# Side-chain chemistry at a minibinder interface with single-stranded DNA-binding protein

A surface of strands and loops poses an awkward chemical problem for a helical binder. At this site on single-stranded DNA-binding protein, aromatic and aliphatic side chains lie among charged residues and backbone polar groups, so covering one kind of surface risks stripping water from the other.

Target sequence: MNETMVCVVGNVATQPVCRELSTGSSARFRLAVTSRYWDREKNEWTDGHTNFFTVWARRTLAANVASSVSLGDPVVVQGRLKVRTEQRDGQSWASADVDAVAIGHDLSRGTSAFRRTPRGEAPGADRSPSQPEPAWETPPPGERLDPASELRPEPAGVT

Starting sequence of the 80-residue minibinder: HHSLGWYIRKAAAERRVDRNLRRFKKVVRQYDGTFGQIIKVKGLSGRPSPALLRRFAELNHLWDEAMADHWEAVDALDAV

Backbone model:
Amino acid sequence: MNETMVCVVGNVATQPVCRELSTGSSARFRLAVTSRYWDREKNEWTDGHTNFFTVWARRTLAANVASSVSLGDPVVVQGRLKVRTEQRDGQSWASADVDAVAIGHDLSRGTSAFRRTPRGEAPGADRSPSQPEPAWETPPPGERLDPASELRPEPAGVT
Amino acid sequence: HHSLGWYIRKAAAERRVDRNLRRFKKVVRQYDGTFGQIIKVKGLSGRPSPALLRRFAELNHLWDEAMADHWEAVDALDAV
Repeated sequence: MNETMVCVVGNVATQPVCRELSTGSSARFRLAVTSRYWDREKNEWTDGHTNFFTVWARRTLAANVASSVSLGDPVVVQGRLKVRTEQRDGQSWASADVDAVAIGHDLSRGTSAFRRTPRGEAPGADRSPSQPEPAWETPPPGERLDPASELRPEPAGVT
Repeated sequence: HHSLGWYIRKAAAERRVDRNLRRFKKVVRQYDGTFGQIIKVKGLSGRPSPALLRRFAELNHLWDEAMADHWEAVDALDAV
């Protein structure tokens, strides 16, 4: 497969809304990606041009985006890039779409509260997975970690 | 090998593409400016005014319309 995988970081430029289509749940939002540069003469960060992407989310991701992500939120989107271009008499235009695989808040810009998506089991099912939880706080043998980082992670439970 | 009617239809389709593209680019510029104002207000922990939000909702609608109109015009030209 010669798909173009991208990771884009920007701000949500439309409120995502989840809709049911014949192909399942879908959500769409626009992502604004503005370049920034340090202007040494003004001693400040300056905004450059803005690229706009249309981000598509399907199935479970669509519902999670619609309930988690709002206008203006800083986000990271990983997905497949598709570009439609057109050129007429020296003019050109392109639309850029990302079929999202993963979307998350950009934690370099703030905090986010995580809530696990319920499994797509039958209604009323209260089944636990048989898999044990990973021991992610235990380093592999032979690797060193900062001793201070061995503390139990605190939950990010602030609303 | 094309008739005079074909050339008239092609020229009209080309003008429609050019017109729709110019309109779309204008909407994108206005949208970008208005979105920048919204982000600036939210960055100061303020709330965007109802008028600003109404303008942004209108621009979001205009963007979707202008983009759809442009690609429809492109598809129509390709079918000529």

The binder meets the target with two helices, and each variant is built on, and compared with, the best design so far. All structures and outcomes here come from computation, not laboratory measurement.

## W63E and M67S

Together, W63E and M67S are predicted to fall far below the starting design. On helix 2 of the binder, Trp63 lies against target Arg30 and Phe52, while Met67 has no consistent partner. The variant cannot be placed reliably on the target. Losing the broad indole ring is a plausible cause, although the mutations are not separated. Neither is kept.

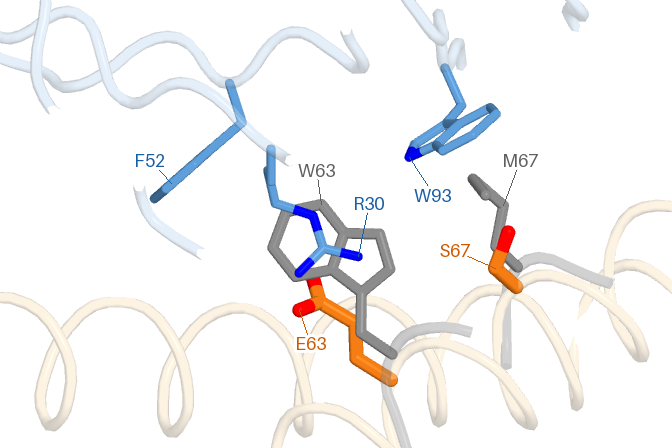
W63E and M67S are overlaid on the earlier pose, with old side chains gray, new ones orange, and target Arg30, Phe52 and Trp93 blue. Here and below, any dashes link polar atoms that lie close in one sampled model; the text goes by what most predictions agree on, which may be fewer bonds.

## D32F

Swap in D32F and the predicted binding weakens. Binder Asp32, on helix 1, rests against target Phe52. A phenyl ring might seem a natural partner there, but no dependable binding geometry emerges, perhaps because the larger side chain does not fit. Asp32 stays.

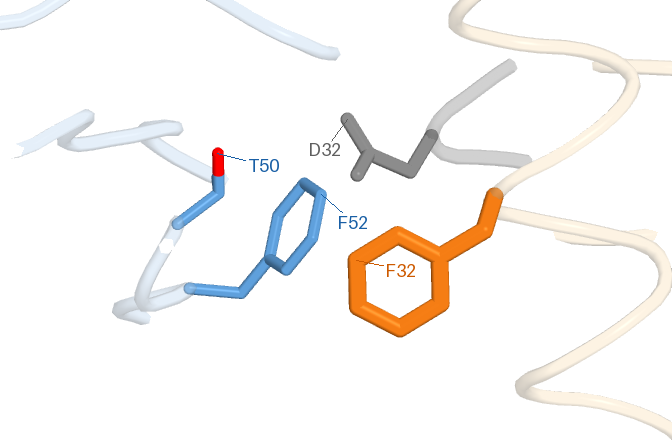
D32F is shown with target Thr50 and Phe52.

## Y31Q and D32H

The modelled complex with Y31Q and D32H is less tight than the starting one. Binder Tyr31, on helix 1, contacts target Ala13, Arg30 and Phe52, hydrogen bonding to Arg30 and the Ala13 backbone. The mutations remove this ring and alter its neighbour over Phe52, leaving the binder's position uncertain. Either could be responsible, and both are dropped.

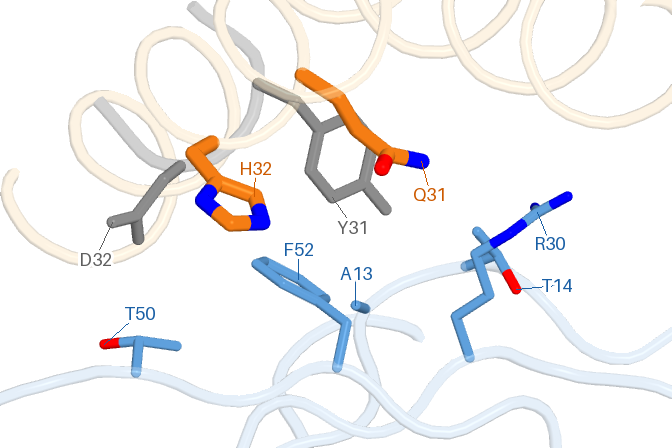
Y31Q and D32H are shown with target Ala13, Thr14, Arg30, Thr50 and Phe52.

## F56L

The F56L form is predicted to grip the target more tightly. Binder Phe56, on helix 2, touches target Ala13 and Leu71, whereas leucine reaches only Leu71. Binder Tyr31 also loses its hydrogen bond to target Arg30. These losses do not explain the gain, though a smaller nonpolar group may settle more easily against the loop. This becomes the best design so far.

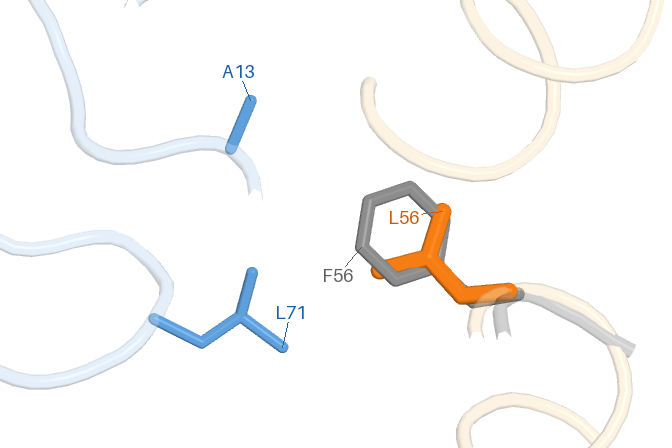
F56L is shown near target Ala13 and Leu71, with the old binder overlaid on the new pose.

## L77E

The L77E variant is expected to bind about as well as the best design so far. Near the end of helix 2, binder Leu77 only grazes target Arg88. Glutamate forms a salt bridge with that arginine but approaches the like charge of target Glu86. Elsewhere, binder Lys25 and Trp71 gain hydrogen bonds to target Gln91 and Ser95, respectively, while binder Glu14 leaves Arg88. Gains and costs may cancel, and Leu77 is retained.

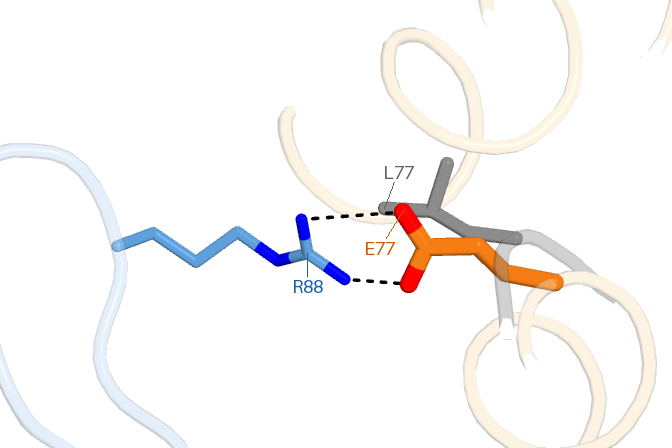
L77E is shown with target Arg88.

## L56V and W63D

The combination of L56V and W63D greatly underperforms the best design so far in the prediction, yielding no trustworthy pose. Valine shortens the binder side chain that reaches target Leu71, and aspartate replaces the ring covering target Arg30 and Phe52. Both variants with an acid at binder position 63 fare badly, suggesting that charge cannot replace aromatic packing, though each carries another mutation. The pair is discarded.

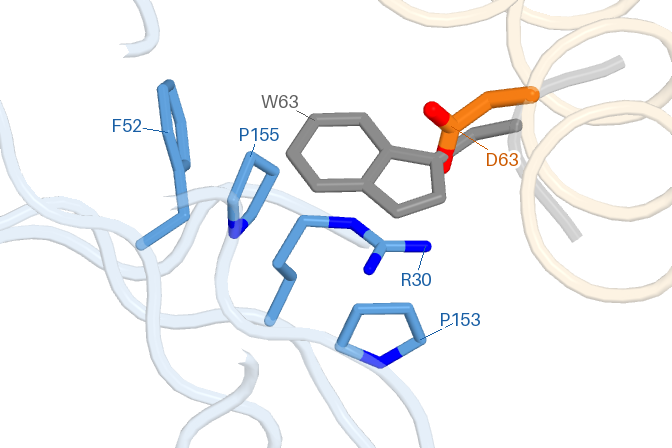
W63D is overlaid on the earlier pose near target Arg30 and Phe52.

## E14Q and L21Y

Introduce E14Q and L21Y and the design becomes a weaker predicted binder. On helix 1, binder Glu14 lies against target Arg88, and binder Leu21 against target Trp93. The new contacts are unresolved, so lost charge near the arginine and added bulk near the tryptophan remain competing explanations. Neither mutation goes forward.

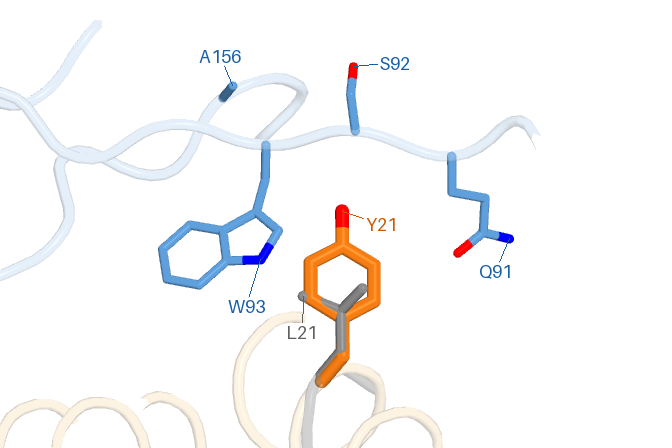
L21Y is overlaid on the earlier pose near target Gln91, Ser92 and Trp93.

## Y31E and W71Y

With Y31E and W71Y, the computed complex is far less tight. Binder Tyr31 normally meets target Ala13 and Phe52, while binder Trp71, on helix 2, spreads across target Arg84, Thr85, Glu86 and Trp93. One ring becomes an acid and the other shrinks, and the variant has no well-defined placement. Packing may suffer at either site. Both original residues remain.

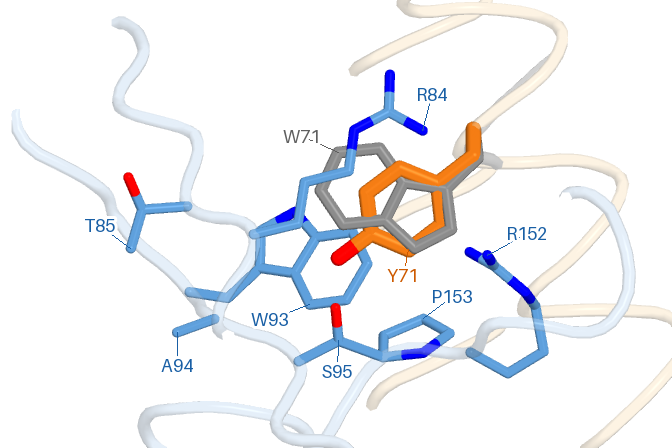
W71Y is overlaid on the earlier pose near target Arg84, Thr85, Trp93 and Ser95.

## L56N

The L56N form is predicted to hold the target less tightly and is set aside. Asparagine is close to leucine in size but offers a polar amide where binder Leu56 meets target Leu71. Although the new geometry is uncertain, the comparison suggests that this position benefits from nonpolar character as well as modest size.

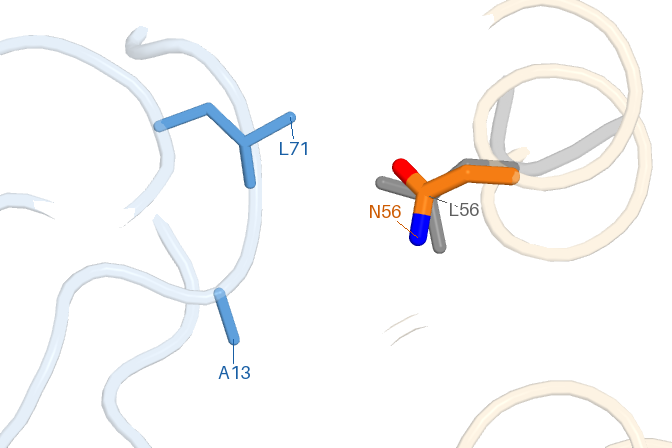
L56N is shown with target Ala13 and Leu71.

## K42E

The K42E variant is expected to bind far worse. Binder Lys42, on helix 1, donates a hydrogen bond to the backbone of target Leu71. Glutamate cannot do this, and no reliable arrangement is found for the variant. A negative charge facing the loop's carbonyl oxygens may add a penalty beyond the missing bond. Lys42 is kept.

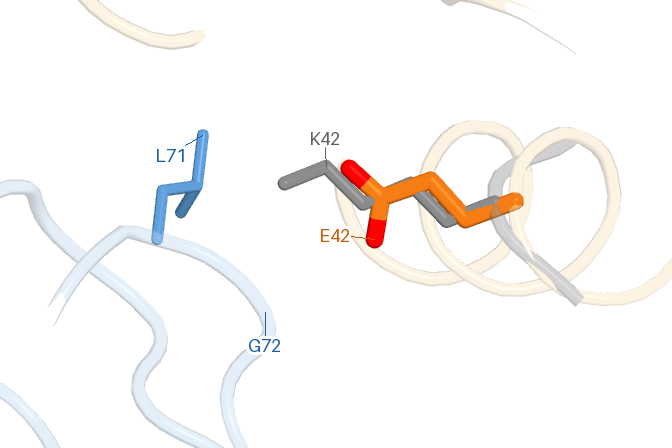
K42E is overlaid on the earlier pose near target Leu71 and Gly72.

## Y31W

Against the best design so far, Y31W underperforms in predicted binding. Binder Tyr31 fits against target Ala13 and Phe52, but with tryptophan the contacts cannot be assigned. Aromatic character alone thus seems insufficient, and the indole may be too bulky for this space. The mutation is not adopted.

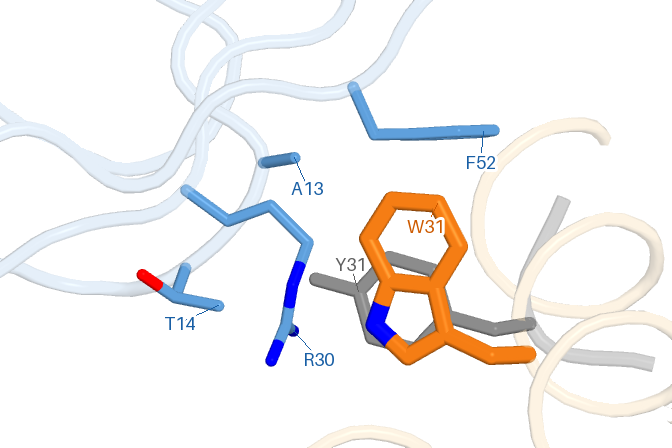
Y31W is shown with target Ala13, Thr14, Arg30 and Phe52.

## V17E and Y31R

Put in V17E and Y31R and modelled binding becomes much weaker, with no credible pose. Binder Val17, on helix 1, only brushes target Glu86 and Arg88, whereas binder Tyr31 is seated against target Ala13 and Phe52. Placing a positive charge on that nonpolar patch, near target Arg30, is the likelier problem, although V17E may contribute. Both are dropped.

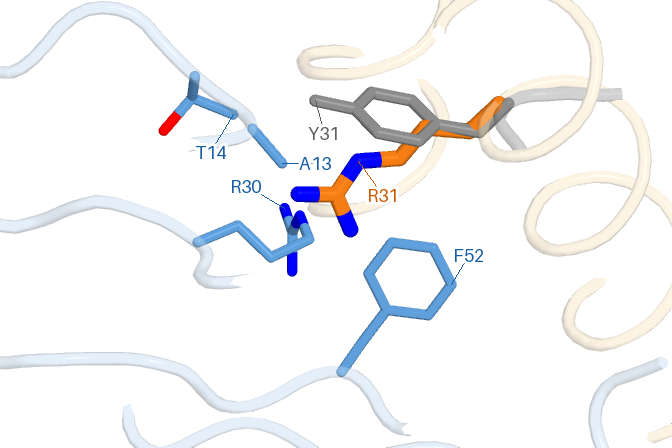
Y31R is overlaid on the earlier pose near target Ala13, Thr14, Arg30 and Phe52.

## K25Y and D64Q

The complex carrying K25Y and D64Q is predicted to be less tight. On helix 1, binder Lys25 makes only glancing contact with target Gln91, while tyrosine lies against target Trp93 and Ser95 and hydrogen bonds to Asp97. On helix 2, binder Asp64 forms salt bridges with target Arg28 and Arg30, while glutamine merely skims target Val17.

The binder also shifts, separating its Glu14 and Asp18 from target Arg88 and its Leu21 from target Trp93. The tyrosine's new contacts apparently cannot repay these losses, and neither mutation is kept.

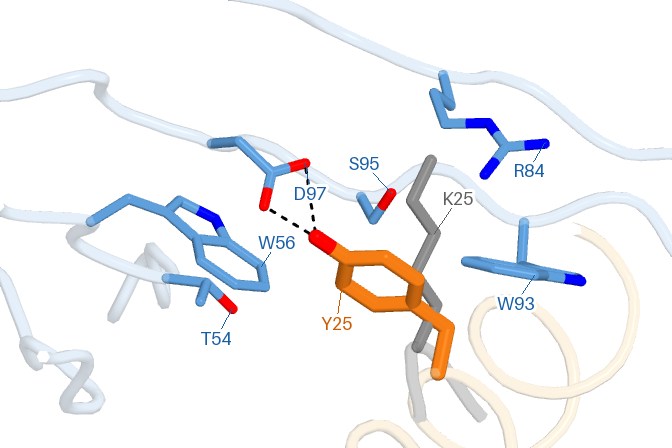
K25Y is shown near target Trp93, Ser95 and Asp97, with the old binder overlaid on the new pose.

## D18S

The D18S form is computed to grip about as tightly as the best design so far. Binder Asp18, on helix 1, forms a salt bridge with target Arg88, whereas serine lightly touches Arg88 and Asp89. The bridge seems to contribute little overall, perhaps because nearby target Asp89 offsets the attraction. Asp18 remains.

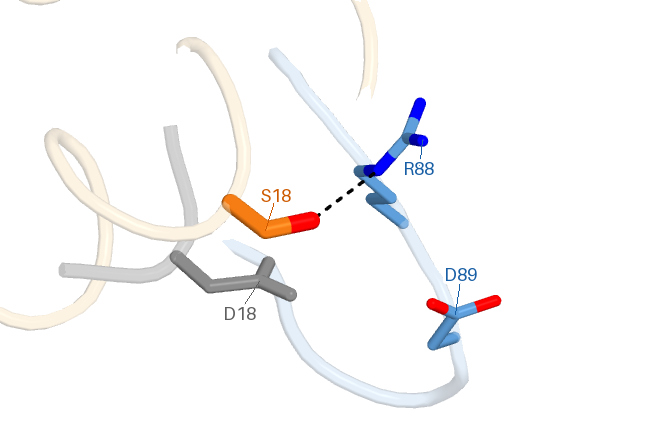
D18S is shown with target Arg88 and Asp89.

## F35D

The F35D variant is predicted to bind far worse and is discarded. Binder Phe35, on helix 1, nestles among target Asn11, Val12, Ala13, Ala32 and Leu71. With aspartate, the binder has no convincing placement. The mutation probably both removes packing and puts a charge against a largely nonpolar surface that cannot compensate for lost hydration.

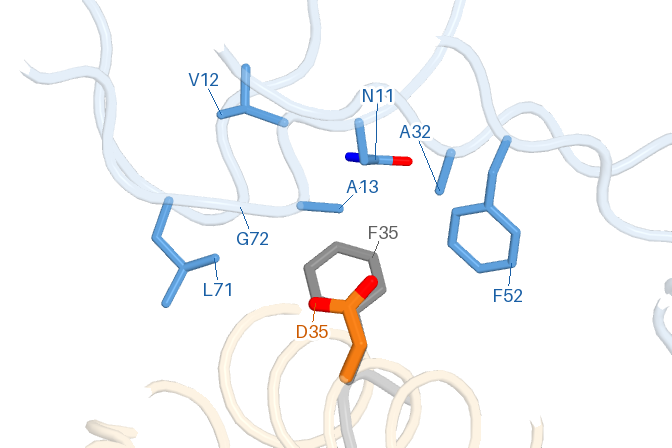
F35D is overlaid on the earlier pose near target Asn11, Val12, Ala13, Ala32 and Leu71.

## Y31F

In predicted binding, Y31F outperforms the best design so far by a wide margin. Removing the hydroxyl from binder Tyr31 sacrifices the hydrogen bond to the target Ala13 backbone, but the ring still meets Ala13 and Phe52 and now reaches Thr14. The hydroxyl may cost more in desolvation or fit than its bond returns. A compact nonpolar ring appears to suit this position, consistent with the results for variants carrying glutamine, glutamate, arginine or tryptophan. Y31F is carried forward with F56L.

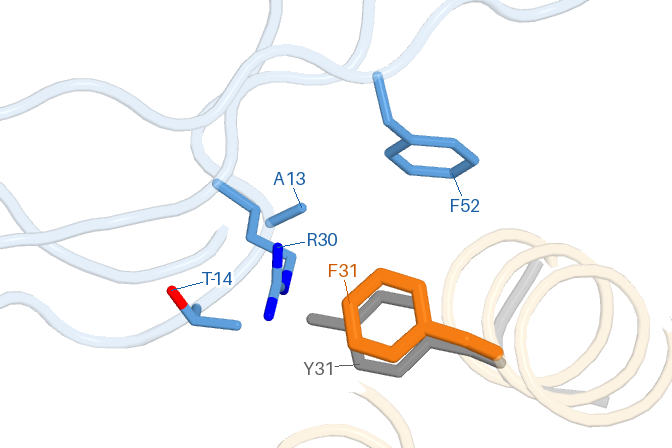
Y31F is shown with target Ala13, Thr14, Arg30 and Phe52.

## K25I

Swap in K25I and the expected binding weakens. In the best design so far, binder Lys25 lies along target Trp93, while isoleucine only grazes target Gln91. Binder Trp71 and Val74 also lose contact with target Thr85 and Glu86, respectively. A long, flexible chain may follow the indole better than a short, branched one. Lys25 stays.

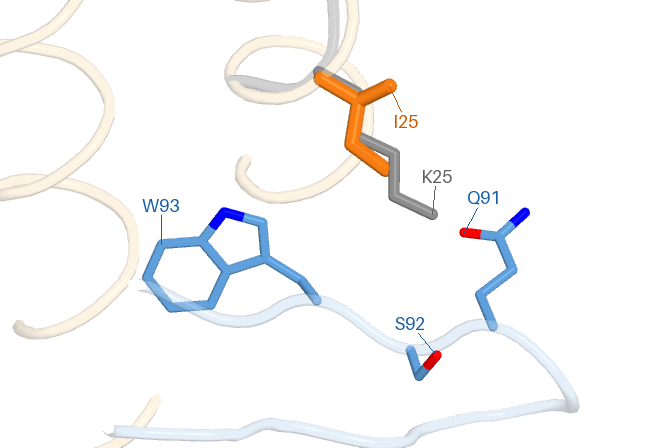
K25I is shown with target Gln91, Ser92 and Trp93.

## I39M and M67E

The complex with I39M and M67E is predicted to be far tighter, and both mutations are kept. On helix 1, binder Ile39 touches target Gly72, and methionine extends that contact to Asn11. On helix 2, binder Met67 scarcely reaches target Ser95, whereas glutamate hydrogen bonds to it and forms a salt bridge with target Arg30, despite the like charge of nearby Asp97.

Binder Trp71 also gains contact with Ser95, while binder Lys42 loses its hydrogen bond to target Leu71, so that bond appears dispensable here. Added packing and charge pairing could both help, but their contributions cannot be separated.

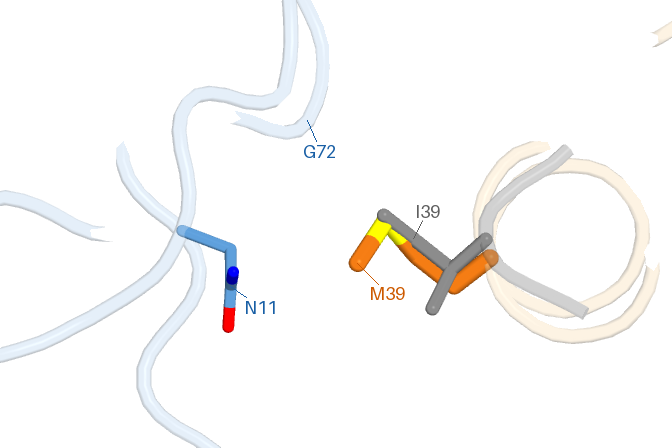
I39M is shown with target Asn11 and Gly72.

## The resulting design and the target's preferences

The best design overall carries Y31F, I39M, F56L and M67E. It is predicted to bind far better than the start, and its interface is modelled with confidence.

Final sequence: HHSLGWYIRKAAAERRVDRNLRRFKKVVRQFDGTFGQIMKVKGLSGRPSPALLRRLAELNHLWDEAEADHWEAVDALDAV

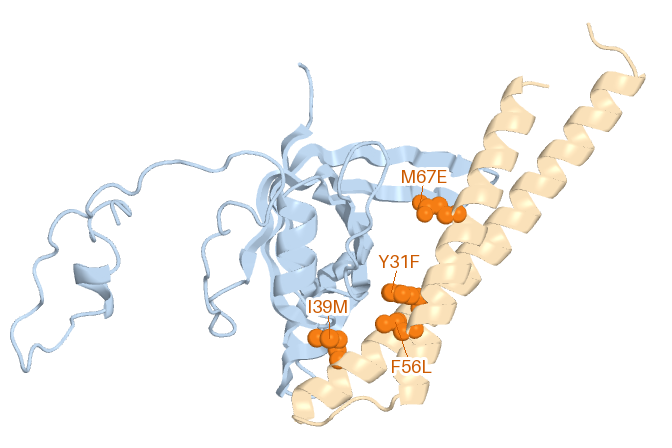
The final complex shows the target in pale blue, the binder in pale orange, and side chains that differ from the start as orange spheres.

The predictions favor a closely fitted nonpolar core over target Ala13, Phe52 and Leu71. Single mutations support phenylalanine at binder positions 31 and 35 and leucine at 56. Binder Trp63 and Trp71 appear to extend this packing, though they are changed only alongside other residues. Target Trp93 is covered by binder Leu21, Phe24, Lys25 and Val28, with lysine preferred to isoleucine at 25.

Around this core, the favored design directs binder Asp64 toward target Arg28 and Arg30, binder Glu67 toward Arg30 and Ser95, and a flexible Met39 toward target Asn11 and Gly72, all on the evidence of paired mutations. Adding or removing a salt bridge to target Arg88 makes little predicted difference.

The predictions disfavor acids at binder positions 35 and 42, a polar amide at 56, and bulkier rings at 31 or an added ring at 32. Less directly, they argue against charged replacements for the rings at 31 and 63. In these models, the target rewards side chains that match its shape and polarity more consistently than those that simply add contacts.